Interviewer: The target is an HPr family phosphocarrier protein from Acetobacteraceae.
Target sequence: MSQDLFVRELRIVNRLGLHARAAAKLVTTAEGYEAETTVERAGNVVSALSIMGLMMLGAGEGETILVRSHGQQAREALEAVVALISDGFGERD
Starting binder, a nanobody, with both chains numbered sequentially: QVQLQESGGGLVQPGGSLRLSCAASGDVIRIYESGWYRQAPGHQRELVAVKSASGSTTYTESVKGRFTISRDNARKMVYLQMNSLKPEDTAVYYCNAAIRRSGSPPEIFRTYWGQGTQVTVSS

Backbone model:
Amino acid sequence: MSQDLFVRELRIVNRLGLHARAAAKLVTTAEGYEAETTVERAGNVVSALSIMGLMMLGAGEGETILVRSHGQQAREALEAVVALISDGFGERD
Amino acid sequence: QVQLQESGGGLVQPGGSLRLSCAASGDVIRIYESGWYRQAPGHQRELVAVKSASGSTTYTESVKGRFTISRDNARKMVYLQMNSLKPEDTAVYYCNAAIRRSGSPPEIFRTYWGQGTQVTVSS
């Protein structure tokens, strides 16, 4: 069965970027949906379910990332992850 | 050290078929996900089809039912079967893949692009 792919390009807005606590929030958000979500930076692609992969991505403040979701709940998953990232993972800088 | 090379493009009549191939060579341990994009003159590159790590497929609306993406992991090949071709399908088609190379952590996949192959649909 074909499924839609949803994609957003985002800029990291929190001072510490995609560090351990931010990565954990992203994983928790993404795993709540029936969708496959990935994050890409500078040509490196990681699963949004891998805290290790997200941290290794090294996405810091001001850097651009690409978030992709596809699957049964791809739109919902992408919207939730975009909201989290755009809110700076809830972190005050 | 990793190269993607497309083949199978060409000139075809409306209603015809073509099969594009994309060979991944070099330091390739695993293809995580792969896809086909196309770019017509004066247009931005657009998604045509993607096959995810889990094997799920996604197609842009204009090709659903006519195009089929497939992958042969043993041969490190990605294919796009294009049936019922229309003049609107005329474009350069690019293969794209996220690939794990030897020596890379298993969580990290690097994106690669081919150089493109021309598909022209004209009467």
Everything said here about binding comes from a structure prediction model's scoring of the interface; the structures are modelled too, and nothing was measured. The first trial is F109Y, in the binder's third binding loop, CDR3. Does it sacrifice binding strength?

Designer: In the starting design, which is the first baseline, the binder's Phe109 pairs with the target's Val45 through a hydrogen bond between the two backbones. Yes, predicted strength is sacrificed, and by a large margin, so the baseline stays as it is. The model finds no placement for Tyr109 that can be trusted, so there are no new contacts to read. The ring is kept and a hydroxyl added, so perhaps that extra polar group is poorly tolerated here.

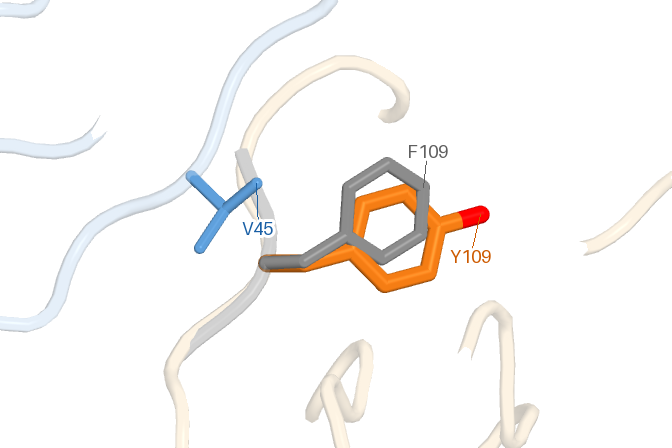
Close-up of F109Y laid onto the starting design's pose, with the old side chain in gray, the new one in orange and the target's Val45 in blue. Only one of the repeated predictions is pictured each time, with dashes for its possible hydrogen bonds; only those that persist from model to model count as bonds in the text.

Interviewer: Next come V50E and T57P together, both in CDR2. Is the pair a favourable change for binding the target?

Designer: Val50 rests against the target's Leu5, while Thr57 only grazes Gln3. The prediction is unfavourable: the pair is worse than the baseline and is dropped. Neither new residue is placed reliably. A charged glutamate is an unlikely partner for greasy Leu5, which may be part of the trouble, but the two replacements aren't separated, so the proline could matter as well.

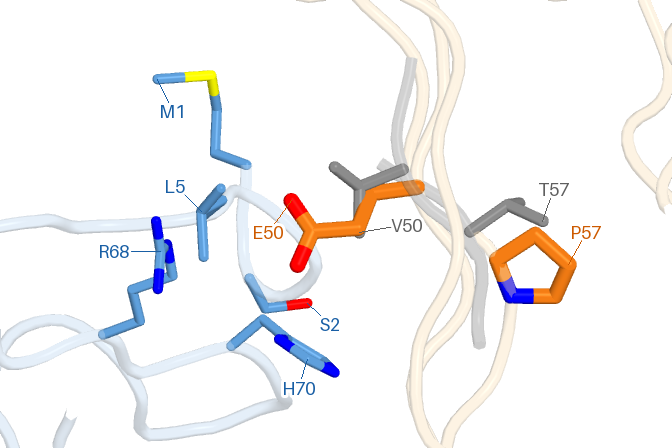
Close-up of V50E and T57P, with the target's Met1, Ser2, Leu5, Arg68 and His70.

Interviewer: S54N is also in CDR2. Is it a neutral change as far as binding goes?

Designer: Ser54 holds the target's Glu36 twice, with one hydrogen bond from its backbone and another from its side chain. No, the replacement is predicted to be detrimental, and the baseline stands. The model gives no dependable position for Asn54. Asparagine can also form hydrogen bonds, so lost polarity is not the obvious culprit; its larger size in a spot that suits serine is a likelier one.

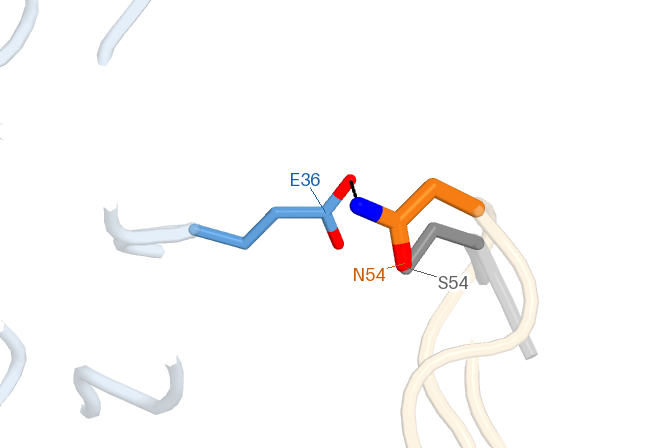
Close-up of S54N, with the target's Glu36.

Interviewer: Back in CDR3, the trial is R110N. Does the variant gain or lose affinity for the target?

Designer: Arg110 does several jobs. Its side chain hydrogen-bonds to the backbone of the target's Ala42 and to Asn44, and it packs on Gly43. The variant is predicted to lose affinity, so arginine stays. Asn110 has no well-defined pose. It is shorter and uncharged, and probably cannot cover the same stretch of the target.

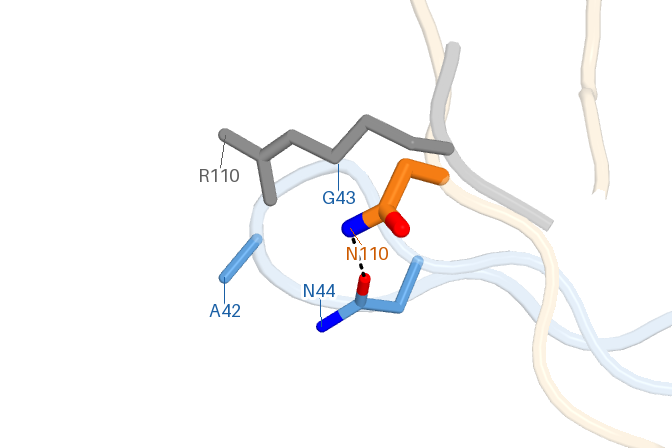
Close-up of R110N, with the target's Ala42, Gly43 and Asn44.

Interviewer: One position along is T111S. How does that binder compare with the baseline in its binding to the target?

Designer: Thr111 pairs backbone to backbone with the target's Gly43, and its side chain adds a hydrogen bond to Gly43's backbone. With serine, the binder is predicted to bind better than the baseline, so T111S is carried forward. The backbone pairing remains, but the side-chain bond disappears, and so does a salt bridge between the binder's Glu33 and the target's Arg68. The contacts therefore don't explain the gain.

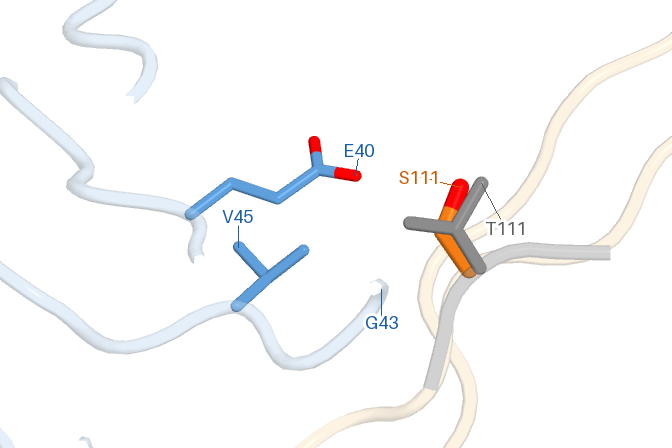
Close-up of T111S, with the target's Glu40, Gly43 and Val45.

Interviewer: On that new baseline, S56E in CDR2 is joined by A98P in CDR3. Up, down or flat: how do they affect binding?

Designer: Ser56 lightly brushes the target's Glu36, and Ala98 packs on Val45. The prediction is down, so neither replacement is kept. Pro98 still packs on Val45, Glu56 shifts to a faint touch on Gly71, and Ser111 now packs on Gly43. Bringing a second negative charge near Glu36 may be unwelcome, though the trial can't say which replacement does the harm.

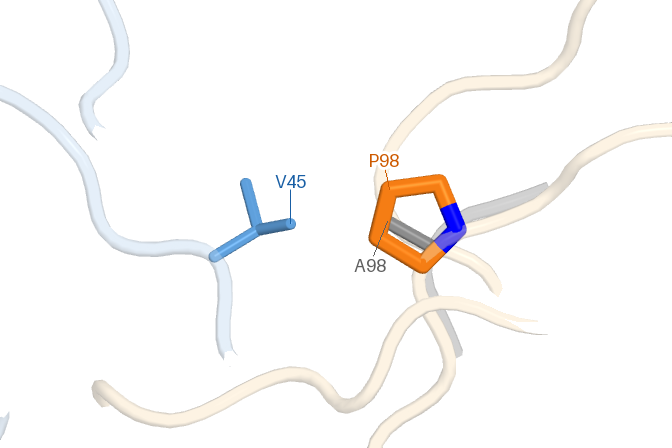
Close-up of A98P, with the target's Val45.

Interviewer: I29V in CDR1 is tried with R100E in CDR3. Does this pair sacrifice binding strength?

Designer: Neither Ile29 nor Arg100 has a lasting contact with the target. No, predicted strength improves, and both replacements join the baseline. Val29 and Glu100 don't touch the target either. The one reported difference is that the binder's Phe109 now packs on Val45 as well as pairing with its backbone. Why changes away from the interface would bring that about isn't visible in the contacts, and the credit can't be divided.

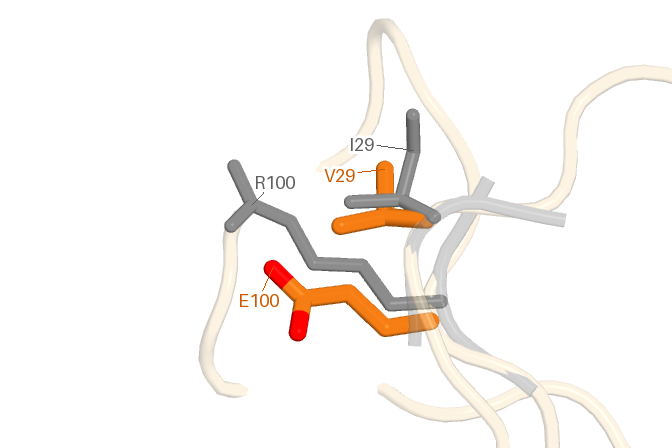
Close-up of I29V and R100E, where no target residue is close enough to be drawn.

Interviewer: Now S52P and S56A, both in CDR2. Is this a favourable change for binding the target?

Designer: Ser52 hydrogen-bonds to the target's Glu36 and packs on His70; Ser56 only skims those same two residues. The prediction is clearly unfavourable, far below the baseline, which is unchanged. Neither new residue settles into a credible pose. Proline has no hydroxyl to offer Glu36, a plausible reason for the drop, although S56A comes along with it.

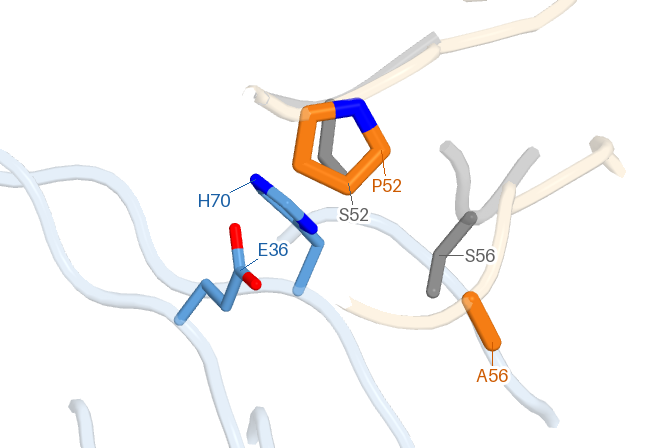
Close-up of S52P and S56A, with the target's Glu36 and His70.

Interviewer: S52L tests that position by itself. Is it neutral as far as binding goes?

Designer: The starting point is the same: Ser52 bonded to Glu36 and packed on His70. No, it is predicted to be strongly detrimental, and serine is retained. Leu52 can't be placed with confidence. Like proline, leucine cannot replace the serine's hydrogen bond, and here no second replacement shares the blame.

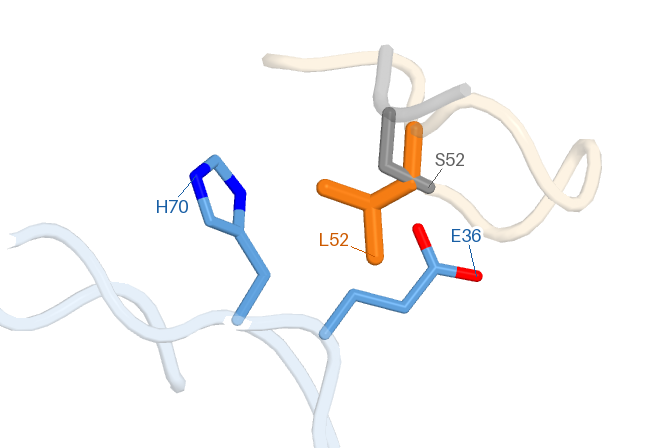
Close-up of S52L, with the target's Glu36 and His70.

Interviewer: F109Y returns on the newer baseline, this time with P105I, also in CDR3. Does the variant gain or lose affinity for the target?

Designer: Pro105 packs on the target's Met56, while Phe109 pairs with Val45's backbone and packs on it. The variant is predicted to lose a great deal of affinity, and the baseline holds. Yet Ile105 still packs on Met56, and Tyr109 keeps both contacts with Val45. Nearby, the binder's Glu107 trades its packing on Gly53 for a hydrogen bond to Ser50. The contacts don't account for so large a fall. F109Y also failed alone on the earlier baseline, which makes it a suspect without clearing P105I.

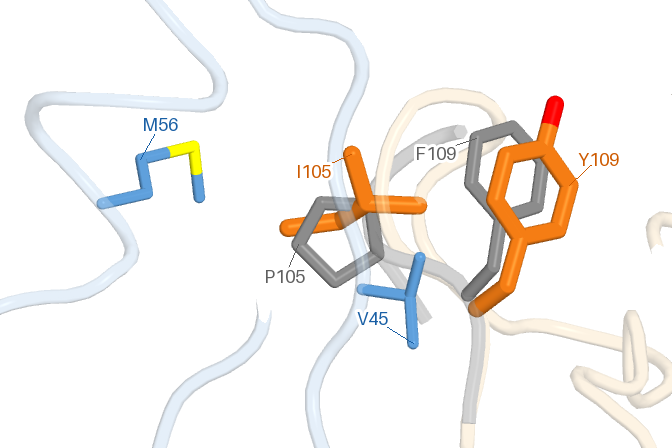
Close-up of F109Y and P105I, with the target's Val45 and Met56.

Interviewer: In CDR2, S56G goes with T58L. How does this binder compare with the baseline in its binding to the target?

Designer: Ser56 barely meets Glu36 and His70. Thr58 is busier, packing on the target's Asp4, Leu5 and His70 and hydrogen-bonding to His70. The pair is predicted to bind far worse than the baseline and is set aside. The model commits to no pose for either residue. Leucine can pack but cannot make the hydrogen bond to His70, which may be why it fails, if Thr58 is the position that matters here.

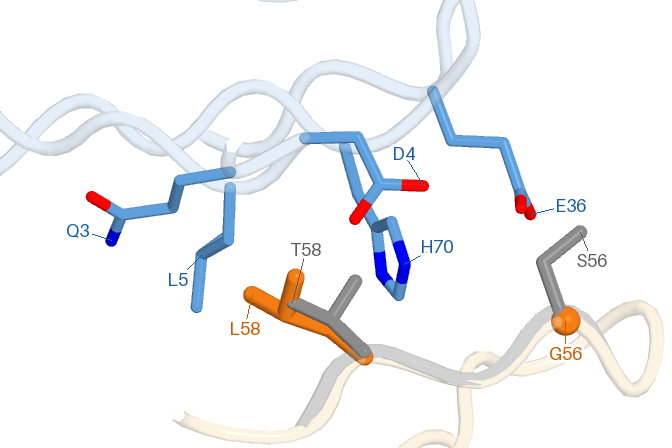
Close-up of T58L and S56G laid onto the earlier design's pose, with the target's Gln3, Asp4, Leu5, Glu36 and His70.

Interviewer: S52E puts an acid at position 52. Up, down or flat: how does it affect binding?

Designer: It replaces the serine that bonds to Glu36 and packs on His70. The prediction is down, and steeply, so the baseline remains. No reliable contacts can be read for Glu52. It would bring a negative charge towards the target's own negative Glu36, and repulsion is a reasonable guess.

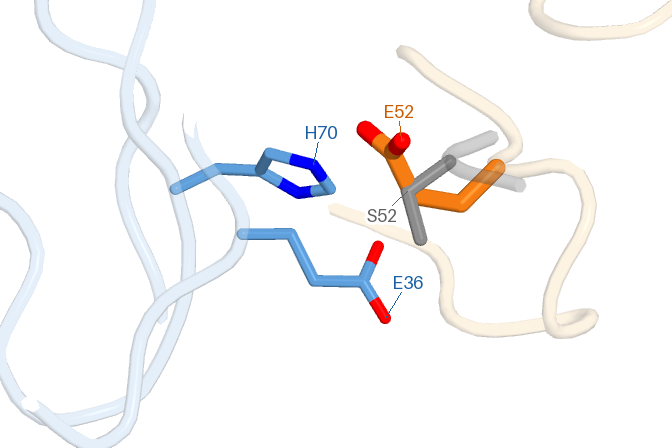
Close-up of S52E, with the target's Glu36 and His70.

Interviewer: S52A and T58V change two of those CDR2 positions at once. Does this sacrifice binding strength?

Designer: Ser52 has its bond to Glu36 and its packing on His70; Thr58 packs on Asp4, Leu5 and His70 and bonds to His70. Yes, much of the predicted strength is sacrificed, and both originals stay. Neither Ala52 nor Val58 gets a trustworthy position. Both replacements are close in size to the originals but lack the hydroxyl, which suggests that polarity counts here. How the loss splits between them is unknown.

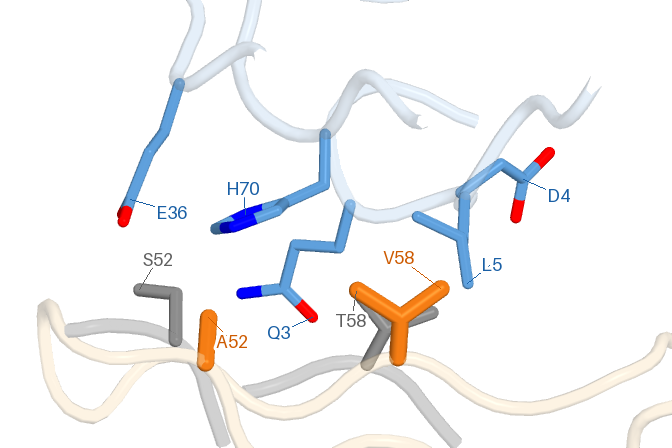
Close-up of T58V and S52A, with the target's Gln3, Asp4, Leu5, Glu36 and His70.

Interviewer: V29I and S111T restore two of the starting residues. Is that favourable for binding the target?

Designer: Val29 has no steady contact with the target. Ser111 pairs with Gly43's backbone and packs on Gly43. The prediction is strongly unfavourable, so valine and serine stay. Ile29 still touches nothing, while Thr111 keeps the backbone pairing and regains its side-chain bond to Gly43's backbone. That extra bond evidently doesn't rescue the design, and the contacts don't show why.

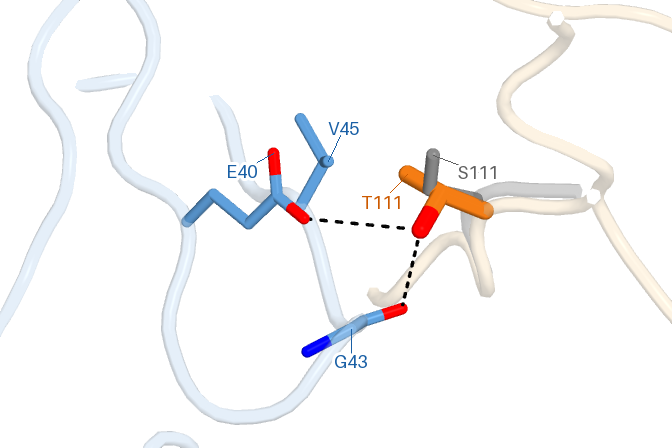
Close-up of S111T, with the target's Glu40, Gly43 and Val45.

Interviewer: E33I in CDR1 is paired with S111N in CDR3. Is this neutral as far as binding goes?

Designer: Glu33 forms a salt bridge with the target's Arg68, and Ser111 has its pairing and packing with Gly43. No, the pair is predicted to be beneficial, and both replacements enter the baseline. Ile33 gives up the salt bridge for a slight touch on Thr38, and the binder's Glu107 no longer packs on Met52. Asn111 keeps everything at Gly43 and adds a hydrogen bond to Glu40. That polar contact may help, but the trial doesn't isolate it from E33I.

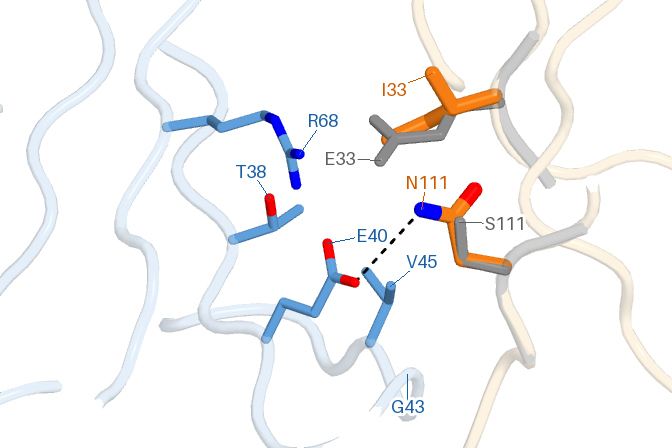
Close-up of S111N and E33I, with the target's Thr38, Glu40, Gly43, Val45 and Arg68.

Interviewer: I108M follows, in CDR3. Does the variant gain or lose affinity for the target?

Designer: Ile108 packs on the target's Asn44 and Met56. The variant is predicted to lose affinity, so isoleucine stays. Locally Met108 reaches further, adding Val46 and Leu57, and Glu107 gains a hydrogen bond to Ser50. Elsewhere, Val50 loses its packing on Leu5, and Asn111 loses its bond to Glu40. The longer side chain may win contacts at its own position at the expense of others.

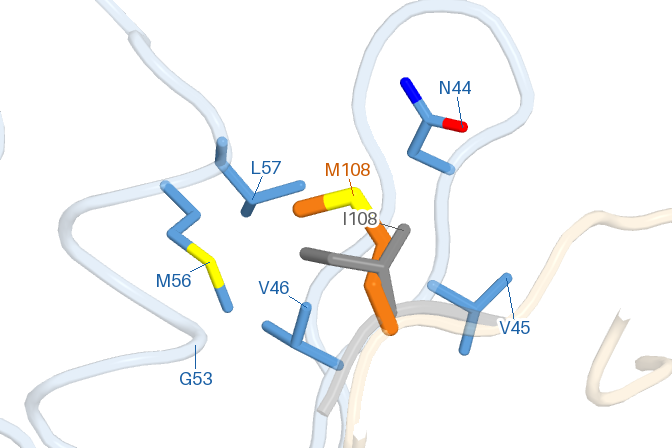
Close-up of I108M, with the target's Asn44, Val45, Val46, Gly53, Met56 and Leu57.

Interviewer: V50G is combined with N111S. How does this binder compare with the baseline in its binding to the target?

Designer: Val50 packs on Leu5; Asn111 bonds to Glu40 and both pairs with and packs on Gly43. The variant is predicted to bind worse than the baseline, and neither replacement is kept. Gly50 has no steady contact, and Ser111 keeps Gly43 but not Glu40. Thr58 also loses its bond to His70, though Glu107 packs on Met52 again. Glycine has no side chain to cover Leu5, a likely contributor alongside the lost bond to Glu40.

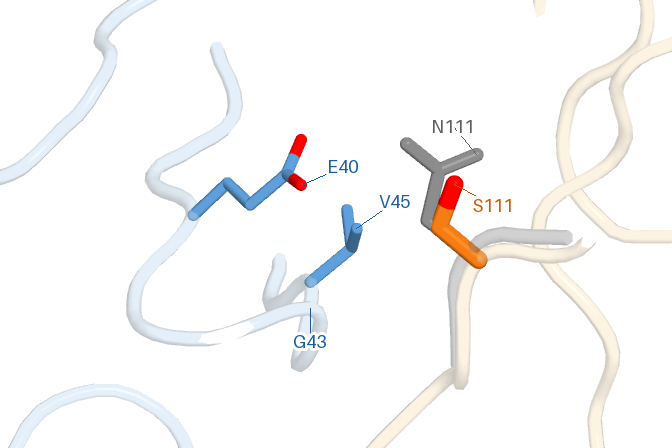
Close-up of N111S, with the target's Glu40, Gly43 and Val45.

Interviewer: I33E brings back the glutamate, again with V50G. Up, down or flat: how does that affect binding?

Designer: Ile33 scarcely touches Thr38, and Val50 packs on Leu5. The prediction is down, by a wide margin, and the baseline stands. Glu33 makes only weak contact with Thr38, Val45, Arg68 and His70, Gly50 touches nothing steadily, and Thr58's bond to His70 is lost once more. The missing packing on Leu5 may contribute, but I33E can't be ruled out.

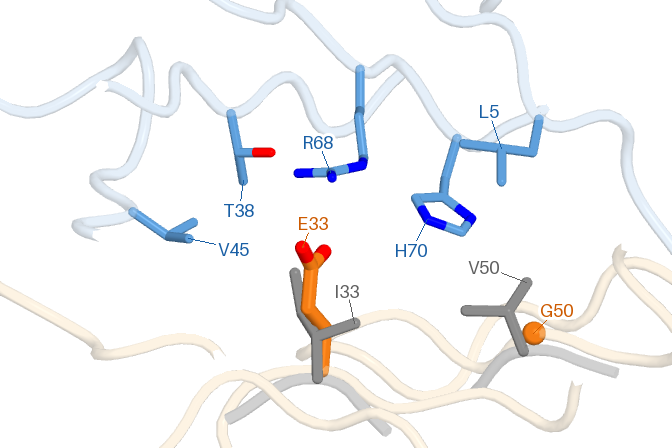
Close-up of I33E and V50G, with the target's Leu5, Thr38, Val45, Arg68 and His70.

Interviewer: Which design is the overall best?

Designer: It is the baseline that took on E33I and S111N. Relative to the start it carries I29V, E33I, R100E and T111N, and it is predicted to bind far better.
Best design: QVQLQESGGGLVQPGGSLRLSCAASGDVVRIYISGWYRQAPGHQRELVAVKSASGSTTYTESVKGRFTISRDNARKMVYLQMNSLKPEDTAVYYCNAAIERSGSPPEIFRNYWGQGTQVTVSS

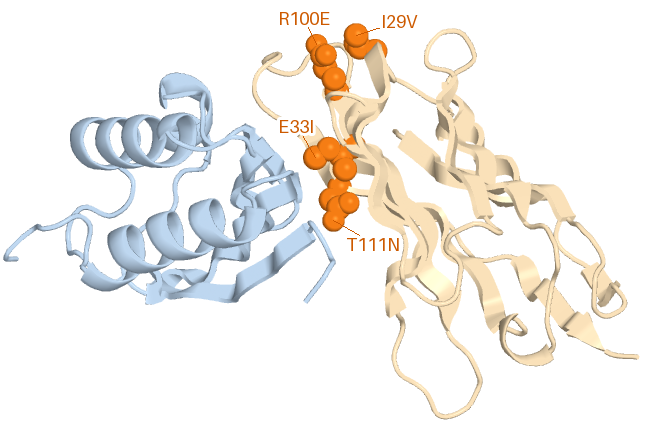
The whole final complex, with the target in pale blue, the binder in pale orange and the side chains that differ from the start as orange spheres.

Interviewer: What does this target want from a binder?

Designer: The predictions favor a small, hydroxyl-bearing residue at position 52, facing Glu36 and His70. Proline, leucine, glutamate and alanine all fall far short there, leucine and glutamate without any partner to blame. Serine also looks right at 54, where asparagine is worse. Threonine at 58 seems valuable for combining packing with a bond to His70, though it was only ever changed alongside another residue. The same doubt applies to Val50, whose greasy side chain suits Leu5; glutamate and glycine both appear in losing pairs.

In CDR3, the predictions favor phenylalanine at 109 against Val45, a long, charged arginine at 110 spanning Ala42 to Asn44, and isoleucine at 108 against Asn44 and Met56. At 111, serine beats threonine in the starting design, and asparagine, which can also reach Glu40, belongs to the best design, though it arrived with E33I.

What to avoid is acid near Glu36 or Leu5, and trusting contact counts alone. The salt bridge from Glu33 to Arg68 proves dispensable in the predictions, I108M gains neighbours yet does worse, and I29V with R100E helps without touching the target.